The target is an NAD dependent epimerase/dehydratase family protein from Pseudomonadaceae.

Target sequence: MRILLVGAGGFIGRHLHAALRAASHRVLASARRPDPAAPGDWCRLDLAELARDPQAFVWPEGVELVINAAGLLSTDGKQLHEVQHRGACALFELAAAHGARVLQISALGAEP

Starting antibody Fv, numbered sequentially along each chain: VH: EVQLVESGGGLVQPKGSLKLSCAASGFTFSKYFMNWVRQAPGKGLEWVARIQTKKYNYVTYYADSVKDRFTISRDDSQSMLYLQMNNLKTEDTAMYYCVRGHFNYWGQGTSVTVSS VL: DIQMTQSPASLSASVGETVTITCRASGNDSGSYAWFQQKQGKSPQLLVYNVFALADGVPSRFSGSGSGTQYSLKINSLQPEDFGSYYCQHLSSSGATFGGGTKLEIK

This is the structural model for those sequences.
Amino acid sequence: MRILLVGAGGFIGRHLHAALRAASHRVLASARRPDPAAPGDWCRLDLAELARDPQAFVWPEGVELVINAAGLLSTDGKQLHEVQHRGACALFELAAAHGARVLQISALGAEP
Amino acid sequence: EVQLVESGGGLVQPKGSLKLSCAASGFTFSKYFMNWVRQAPGKGLEWVARIQTKKYNYVTYYADSVKDRFTISRDDSQSMLYLQMNNLKTEDTAMYYCVRGHFNYWGQGTSVTVSS
Amino acid sequence: DIQMTQSPASLSASVGETVTITCRASGNDSGSYAWFQQKQGKSPQLLVYNVFALADGVPSRFSGSGSGTQYSLKINSLQPEDFGSYYCQHLSSSGATFGGGTKLEIK
């Protein structure tokens, strides 16, 4: 399965990235600042930038599933939540426009 | 397979007009915004114009070098992209490429020569 | 409008060498960055998009990098088929700007 994994550099995202690759899925991982030494295929995606200019992000061909592991309820502060929500909405609208399914990861005590 | 086939290029005198066409196939044309990019002989690439999809109200954007002289348009029912070029100048001499969306598919180009 | 300053304008290297081409953006916005290859007499082809991602079919010896206003394309272990011109691009919802190009010649 061709998967776009958003937020692959975070704690949950790294775990999920490894698990999806171990299951032989073709994963394009994304982060604001991808680590060039990290395994797998990476692209840059910043949800704040996506919210401001969704058409600037080049949609990867053949993506069937988008998993958003970014912008989950972080301990960093509430101000970032609004930007992350707008970015997630832009991501989901792009996924819908390209026929991809979406899966939002919930991290508040592992609840929806 | 995705295909973009440009036509309508040729030799034209300064201040003349020319209309380029691009026939698209192998994808749902109406879902993609489209671009024209040109390349003067021996020179680099220059983006010329963009037209959005119906979802974004067919909004158009132009490079400053062609603004008010060129008009990009599309016909989604026929999967056609157009570039109307008016008041042509010698510096408009170039190969013109039809380019899909985020630049992942390019046609072979059509040549425009503006010369007296 | 974001302007892209690309260097070098030309580059000569041997098969097996590693080369790096760079672009500097005139400003930092929410746009995206890409790299294209153009062989003599052919249309450009997308190599790298969203700074790091390889387009389908592009060999892994190509890699993109960068942040802010500085971006690079690296080609490891040059092959004879890598000869041609390379262009960086800034892309936004309202348009695109290409760098001036780099002609890569194989010694």

All structures and effects on binding described here are computed from predictions of the interface, not measured.

The light-chain S93->Y variant's predicted affinity for the target drops sharply. In the starting design this CDR-L3 serine hydrogen-bonds to target D53 through both its backbone and its side chain. With tyrosine, the model cannot place the antibody with confidence. A hydroxyl at the far end of a ring is probably a poor substitute for one held close to the backbone.

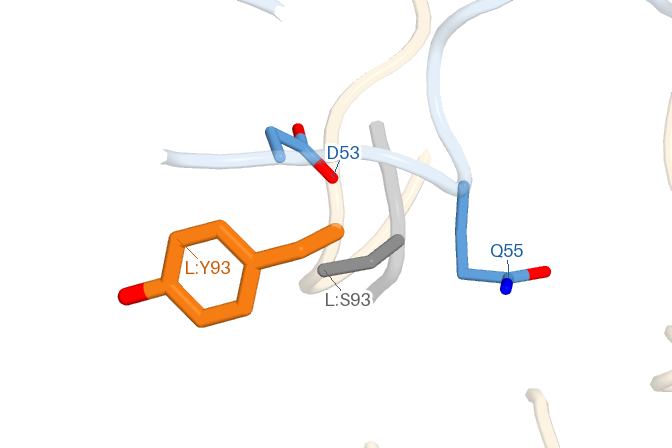
Light-chain S93->Y near target D53 and Q55, with the old side chain in gray, the new one in orange and target residues in blue. Each close-up shows one of several predicted models, with close polar atoms joined by dashes; the text goes by what most predictions agree on, which may be fewer bonds.

The light-chain A53->I variant is predicted to bind the target much worse. The CDR-L2 alanine lies against a target strand, making a backbone-to-backbone hydrogen bond with W42 and packing on C43. The isoleucine variant has no reliable docked arrangement. Backbone pairing needs a close approach, which a branched side chain may obstruct.

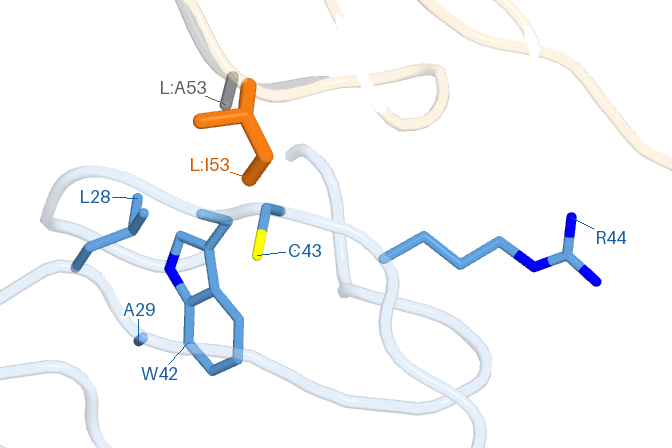
Light-chain A53->I, superposed on the earlier design's pose, with target L28, A29, W42, C43 and R44.

The sequence containing light-chain S30->Y + Y49->Q + F52->Y is modelled as binding far more loosely. All three positions had target contacts: S30 in CDR-L1 with E49 and R52, framework Y49 with V58 and P60, and F52 in CDR-L2 with P34, C43 and R44. No convincing complex emerges, and we cannot assign the loss to any one mutation.

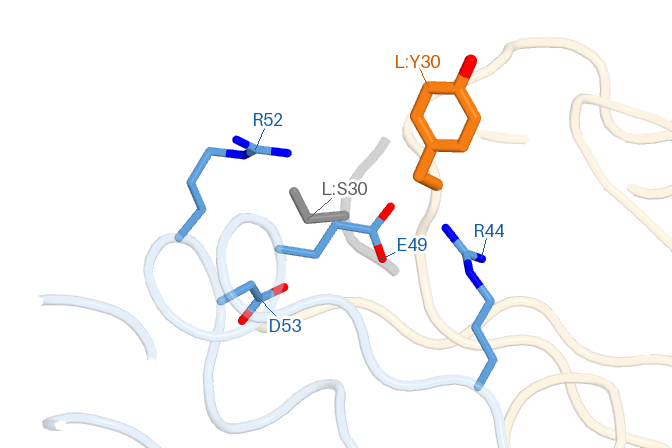
Light-chain S30->Y, superposed on the earlier design's pose, with target R44, E49, R52 and D53.

The light-chain S92->T variant's computed affinity increases. Serine and threonine at this CDR-L3 position both only graze target D53 and A56, so the new contacts are elsewhere. Light-chain L91 now packs on target A56, light-chain S93 packs on target Q55, and light-chain Y71 hydrogen-bonds to target R44. The extra methyl group may help by settling the loop. This variant becomes the working design.

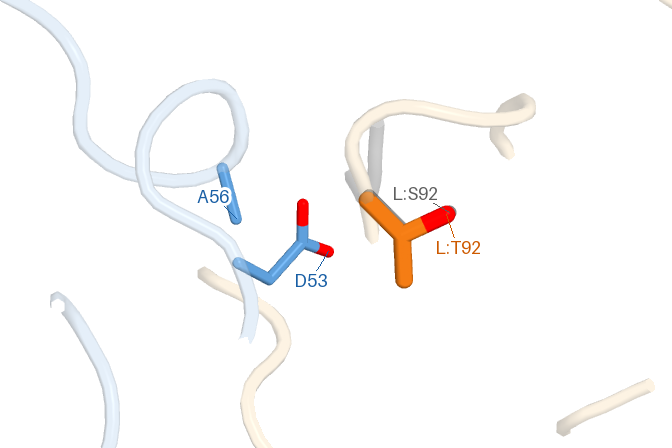
Light-chain S92->T beside target D53 and A56.

The light-chain N50->I variant is expected to bind much worse than the working design. This CDR-L2 asparagine ties two parts of the target together, pairing its backbone with that of R44 while packing on F57 and V58 and hydrogen-bonding to the V58 backbone. Isoleucine leaves the placement of the antibody uncertain. It lacks the amide for that last bond, and its shape may also suit the site poorly.

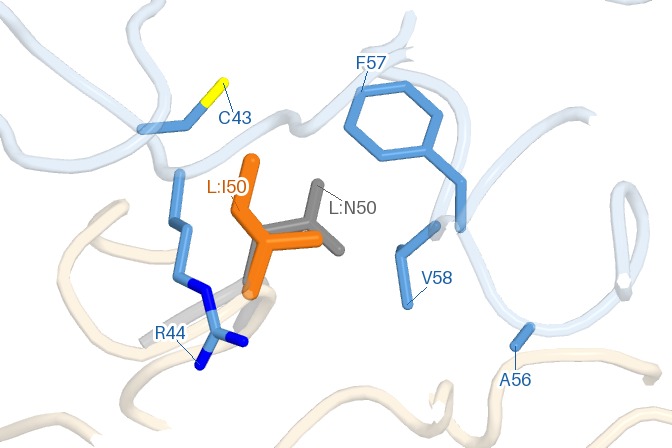
Light-chain N50->I, superposed on the earlier design's pose, with target C43, R44, A56, F57 and V58.

The sequence containing light-chain S93->A is predicted to bind far more loosely. Alanine keeps the backbone hydrogen bond to target D53 and the packing on target Q55, but the side-chain bond to D53 goes, as does the contact of light-chain L91 with target A56. Since both a smaller and a larger residue fare badly, the serine's precisely placed hydroxyl seems to be what counts.

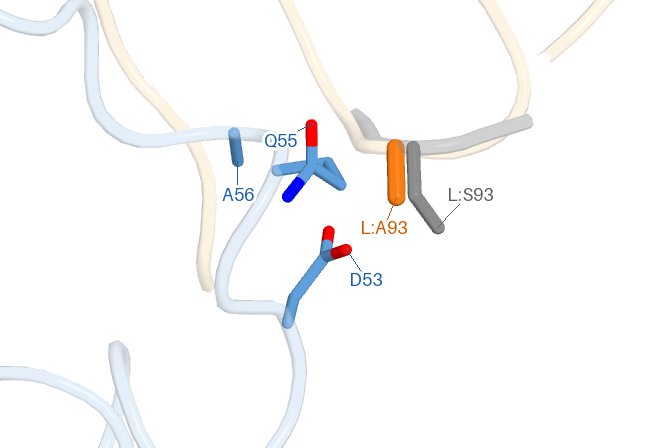
Light-chain S93->A with target D53, Q55 and A56.

The heavy-chain N104->Y variant's predicted affinity rises substantially. The CDR-H3 asparagine made just one hydrogen bond, to target E61. Tyrosine packs on target V58 and E61 and hydrogen-bonds to the backbone of target W59, so it appears to serve both the nonpolar and the polar parts of this loop. Heavy-chain H102 and Y105 also gain packing, on target F57 and E61 respectively, although light-chain Y71 loses its bond to target R44. The mutation joins the working design.

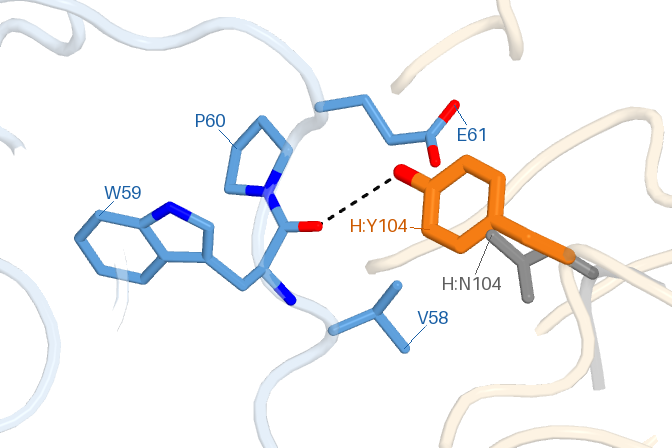
Heavy-chain N104->Y with target V58, W59, P60 and E61.

The light-chain F52->Y variant is computed to bind about as well as the working design. Either ring packs on target P34, C43 and R44, and the added hydroxyl finds no hydrogen-bonding partner on the target. This suggests that the earlier triple mutant suffered from its other two mutations, or from the combination. The working design is unchanged.

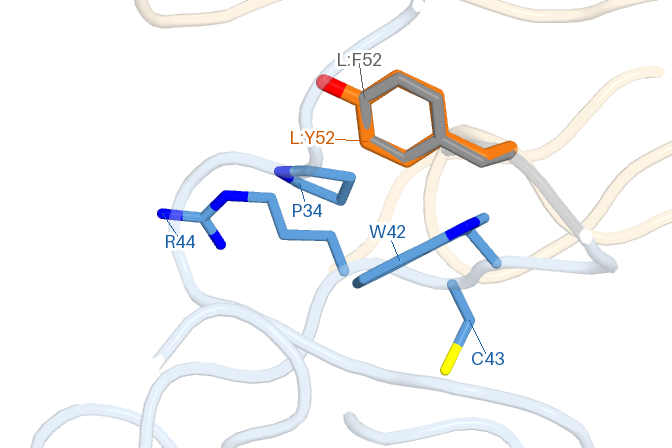
Light-chain F52->Y with target P34, W42, C43 and R44.

The sequence containing heavy-chain Y105->P is expected to bind more loosely. This CDR-H3 tyrosine both packs on target E61 and hydrogen-bonds to it, whereas proline makes no lasting contact. Heavy-chain Y104 also loses its packing on target E61, and heavy-chain H102 its packing on target F57, so proline may disturb the neighbouring loop too. The return of the bond between light-chain Y71 and target R44 does not make up for it.

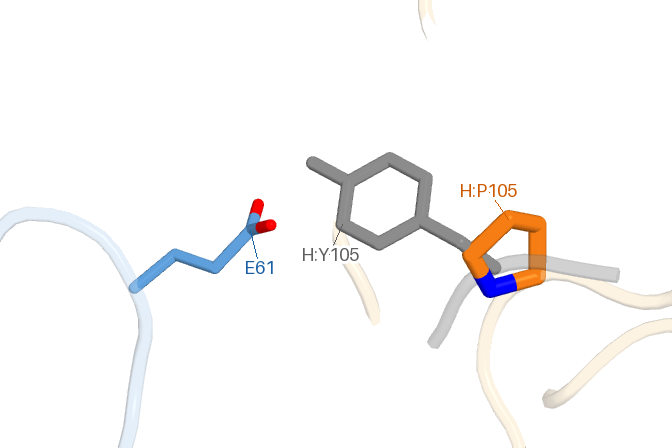
Heavy-chain Y105->P beside target E61.

The light-chain G31->E variant's modelled affinity decreases. The CDR-L1 glycine only brushes target R44 and A56, and glutamate just reaches target E49. Two hydrogen bonds to the target backbone actually appear, from heavy-chain H102 to W59 and from light-chain S32 to A56, so the contacts do not explain the loss. An acid near target E49, or the loss of glycine's flexibility, could be responsible.

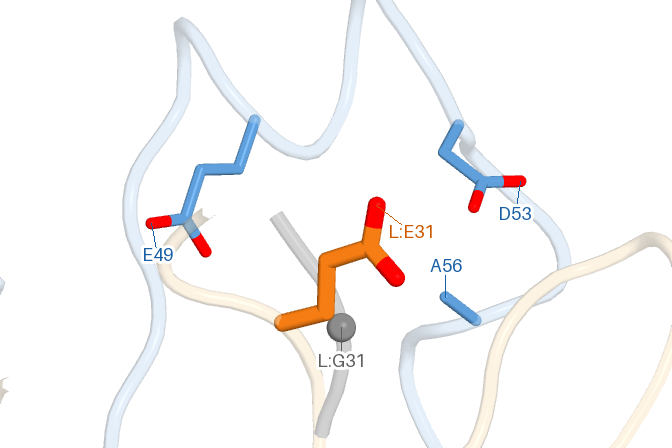
Light-chain G31->E with target E49, D53 and A56.

The variant with heavy-chain F33->T + heavy-chain H102->L + light-chain N50->Q is predicted to bind much worse. Heavy-chain F33, in CDR-H1, packed on target Q55. Heavy-chain H102 packed on target F57 and V58 and hydrogen-bonded to the backbone of target Q55 and F57, which a leucine side chain cannot do. At light-chain 50, glutamine retains the amide but moves it one carbon further out. The model settles on no trustworthy complex, and the three effects cannot be separated.

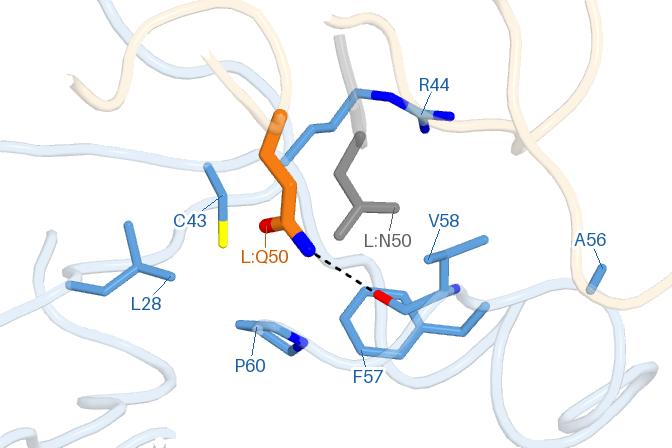
Light-chain N50->Q with target L28, C43, R44, A56, F57, V58 and P60.

The sequence containing heavy-chain Y56->K + light-chain F52->Y + light-chain A55->R is computed to bind more tightly. The contacts offer little explanation. In CDR-H2, lysine gives up the tyrosine's hydrogen bond to target Q55. Light-chain Y52 packs as phenylalanine did, and light-chain 55, in CDR-L2, has no steady contact as either residue. Heavy-chain R100 even loses its salt bridge to target E61, and heavy-chain H102 its packing on target F57.

One favourable change is that light-chain D56 no longer sits close to the like charge of target E61, and the added positive charge may suit the target's acidic residues. Light-chain F52->Y was neutral alone, which points to the other two mutations or the combination without singling one out. All three pass into the working design.

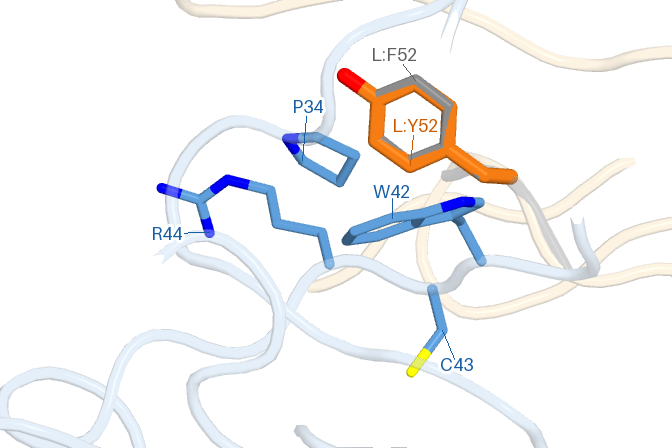
Light-chain F52->Y, one of this variant's three mutations, with target P34, W42, C43 and R44.

The light-chain S30->D variant's predicted affinity is maintained. Serine packs on target E49 and hydrogen-bonds to target R52, both in a helix. Aspartate packs on both and forms a salt bridge with R52, while light-chain L91 regains its contact with target A56. But the new charge also lies close to target E49, and attraction and repulsion plausibly cancel. The working design keeps serine.

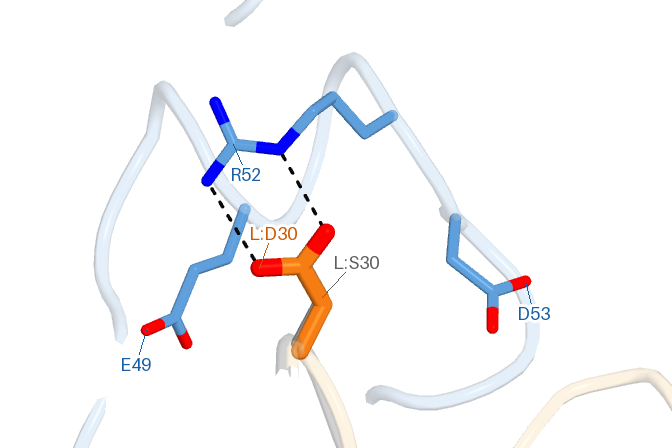
Light-chain S30->D with target E49, R52 and D53.

The light-chain S32->R variant is modelled as binding much worse. This CDR-L1 serine hardly meets target A56 and V58. Arginine makes a salt bridge with target E49 and packs on target A56 and F57, but light-chain S30 loses its hydrogen bond to target R52. The new contacts look attractive, so the likely cost is fitting a long, charged side chain into a confined space.

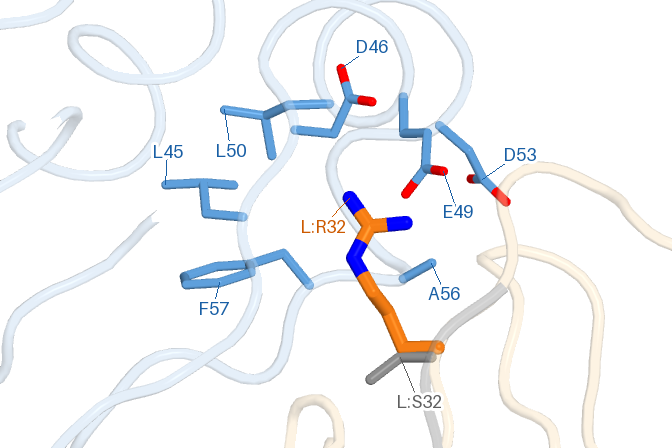
Light-chain S32->R with target L45, D46, E49, L50, D53, A56 and F57.

The sequence containing light-chain S32->G is expected to bind with essentially unchanged tightness. Glycine makes only glancing contact with target A56, and light-chain Y71 recovers its hydrogen bond to target R44. Taken with the arginine result, this suggests that the position needs to be small and that the hydroxyl contributes little. Serine stays in the working design.

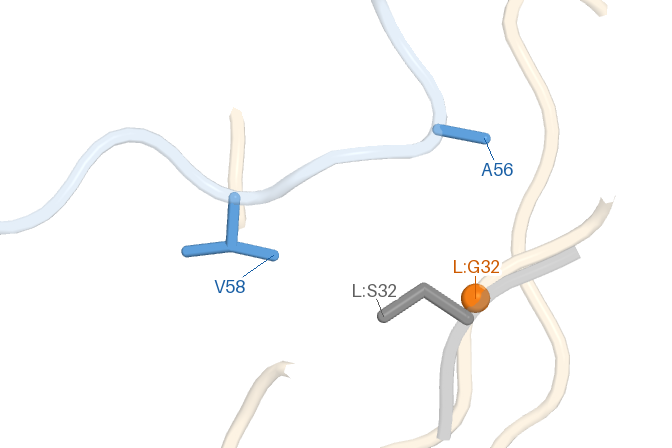
Light-chain S32->G with target A56 and V58.

The light-chain A53->V variant's computed affinity falls steeply. Valine packs on target L28 as well as C43, but the backbone bond to target W42 is lost. So are the backbone bond from light-chain N50 and the packing of light-chain V51, both with target R44, and the bond from light-chain S30 to target R52. Two extra methyl groups seem enough to lift CDR-L2 off the strand, which would also account for the isoleucine result.

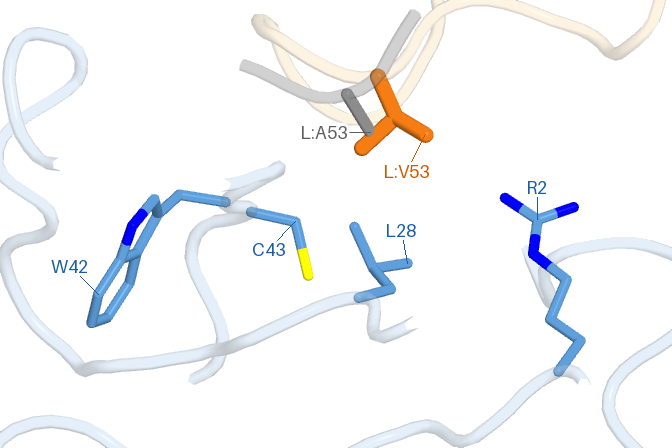
Light-chain A53->V with target R2, L28, W42 and C43.

The variant with heavy-chain Y104->F + light-chain Y49->H + light-chain S93->R is predicted to bind worse. Heavy-chain F104 still packs on target V58 and E61 but has no hydroxyl for the backbone of target W59. Light-chain H49 preserves the packing on target V58 and P60. Light-chain R93 keeps its backbone bond to target D53, but its side chain only packs there, with no salt bridge. Either lost hydrogen bond could contribute, and the working design stays as it is.

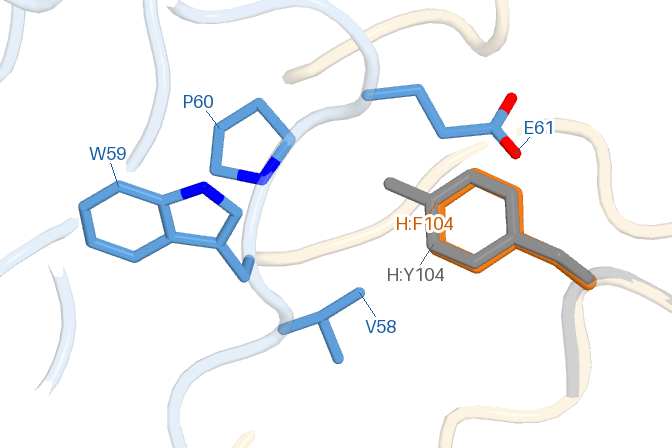
Heavy-chain Y104->F with target V58, W59, P60 and E61.

The best design overall carries heavy-chain Y56->K + N104->Y and light-chain F52->Y + A55->R + S92->T. It has a confidently modelled interface and is predicted to bind far better than the starting antibody.

Final sequence: VH: EVQLVESGGGLVQPKGSLKLSCAASGFTFSKYFMNWVRQAPGKGLEWVARIQTKKKNYVTYYADSVKDRFTISRDDSQSMLYLQMNNLKTEDTAMYYCVRGHFYYWGQGTSVTVSS VL: DIQMTQSPASLSASVGETVTITCRASGNDSGSYAWFQQKQGKSPQLLVYNVYALRDGVPSRFSGSGSGTQYSLKINSLQPEDFGSYYCQHLTSSGATFGGGTKLEIK

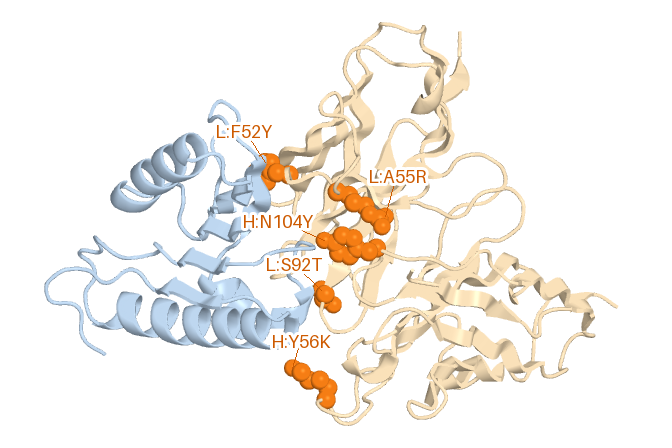
The whole final complex, with the target in pale blue, the antibody in pale orange and side chains that differ from the start as orange spheres.

For this target, the predictions favor a binder that pairs closely with the W42 to R44 strand while covering the stretch from D53 to E61. On the strand side, that means alanine at light-chain 53, asparagine at light-chain 50 and either phenylalanine or tyrosine at light-chain 52. Target D53 is best met by serine at light-chain 93, with threonine beside it at 92. The target's V58 to E61 loop suits aromatic side chains, especially tyrosines at heavy-chain 104 and 105 that both pack and hydrogen-bond. Heavy-chain H102 and light-chain Y49 also pack on target V58, and light-chain D56 forms salt bridges with target R2 and R26, though none of these is tested alone.

The predictions argue against branched side chains at light-chain 50 and 53, bulk at light-chain 32, glutamate at light-chain 31, proline at heavy-chain 105 and replacing the serine at light-chain 93. A new salt bridge is not enough in itself: neither of those made by light-chain D30 and R32 improves predicted binding. Additions fare best here when the close backbone pairing and the short hydrogen bond to target D53 stay intact.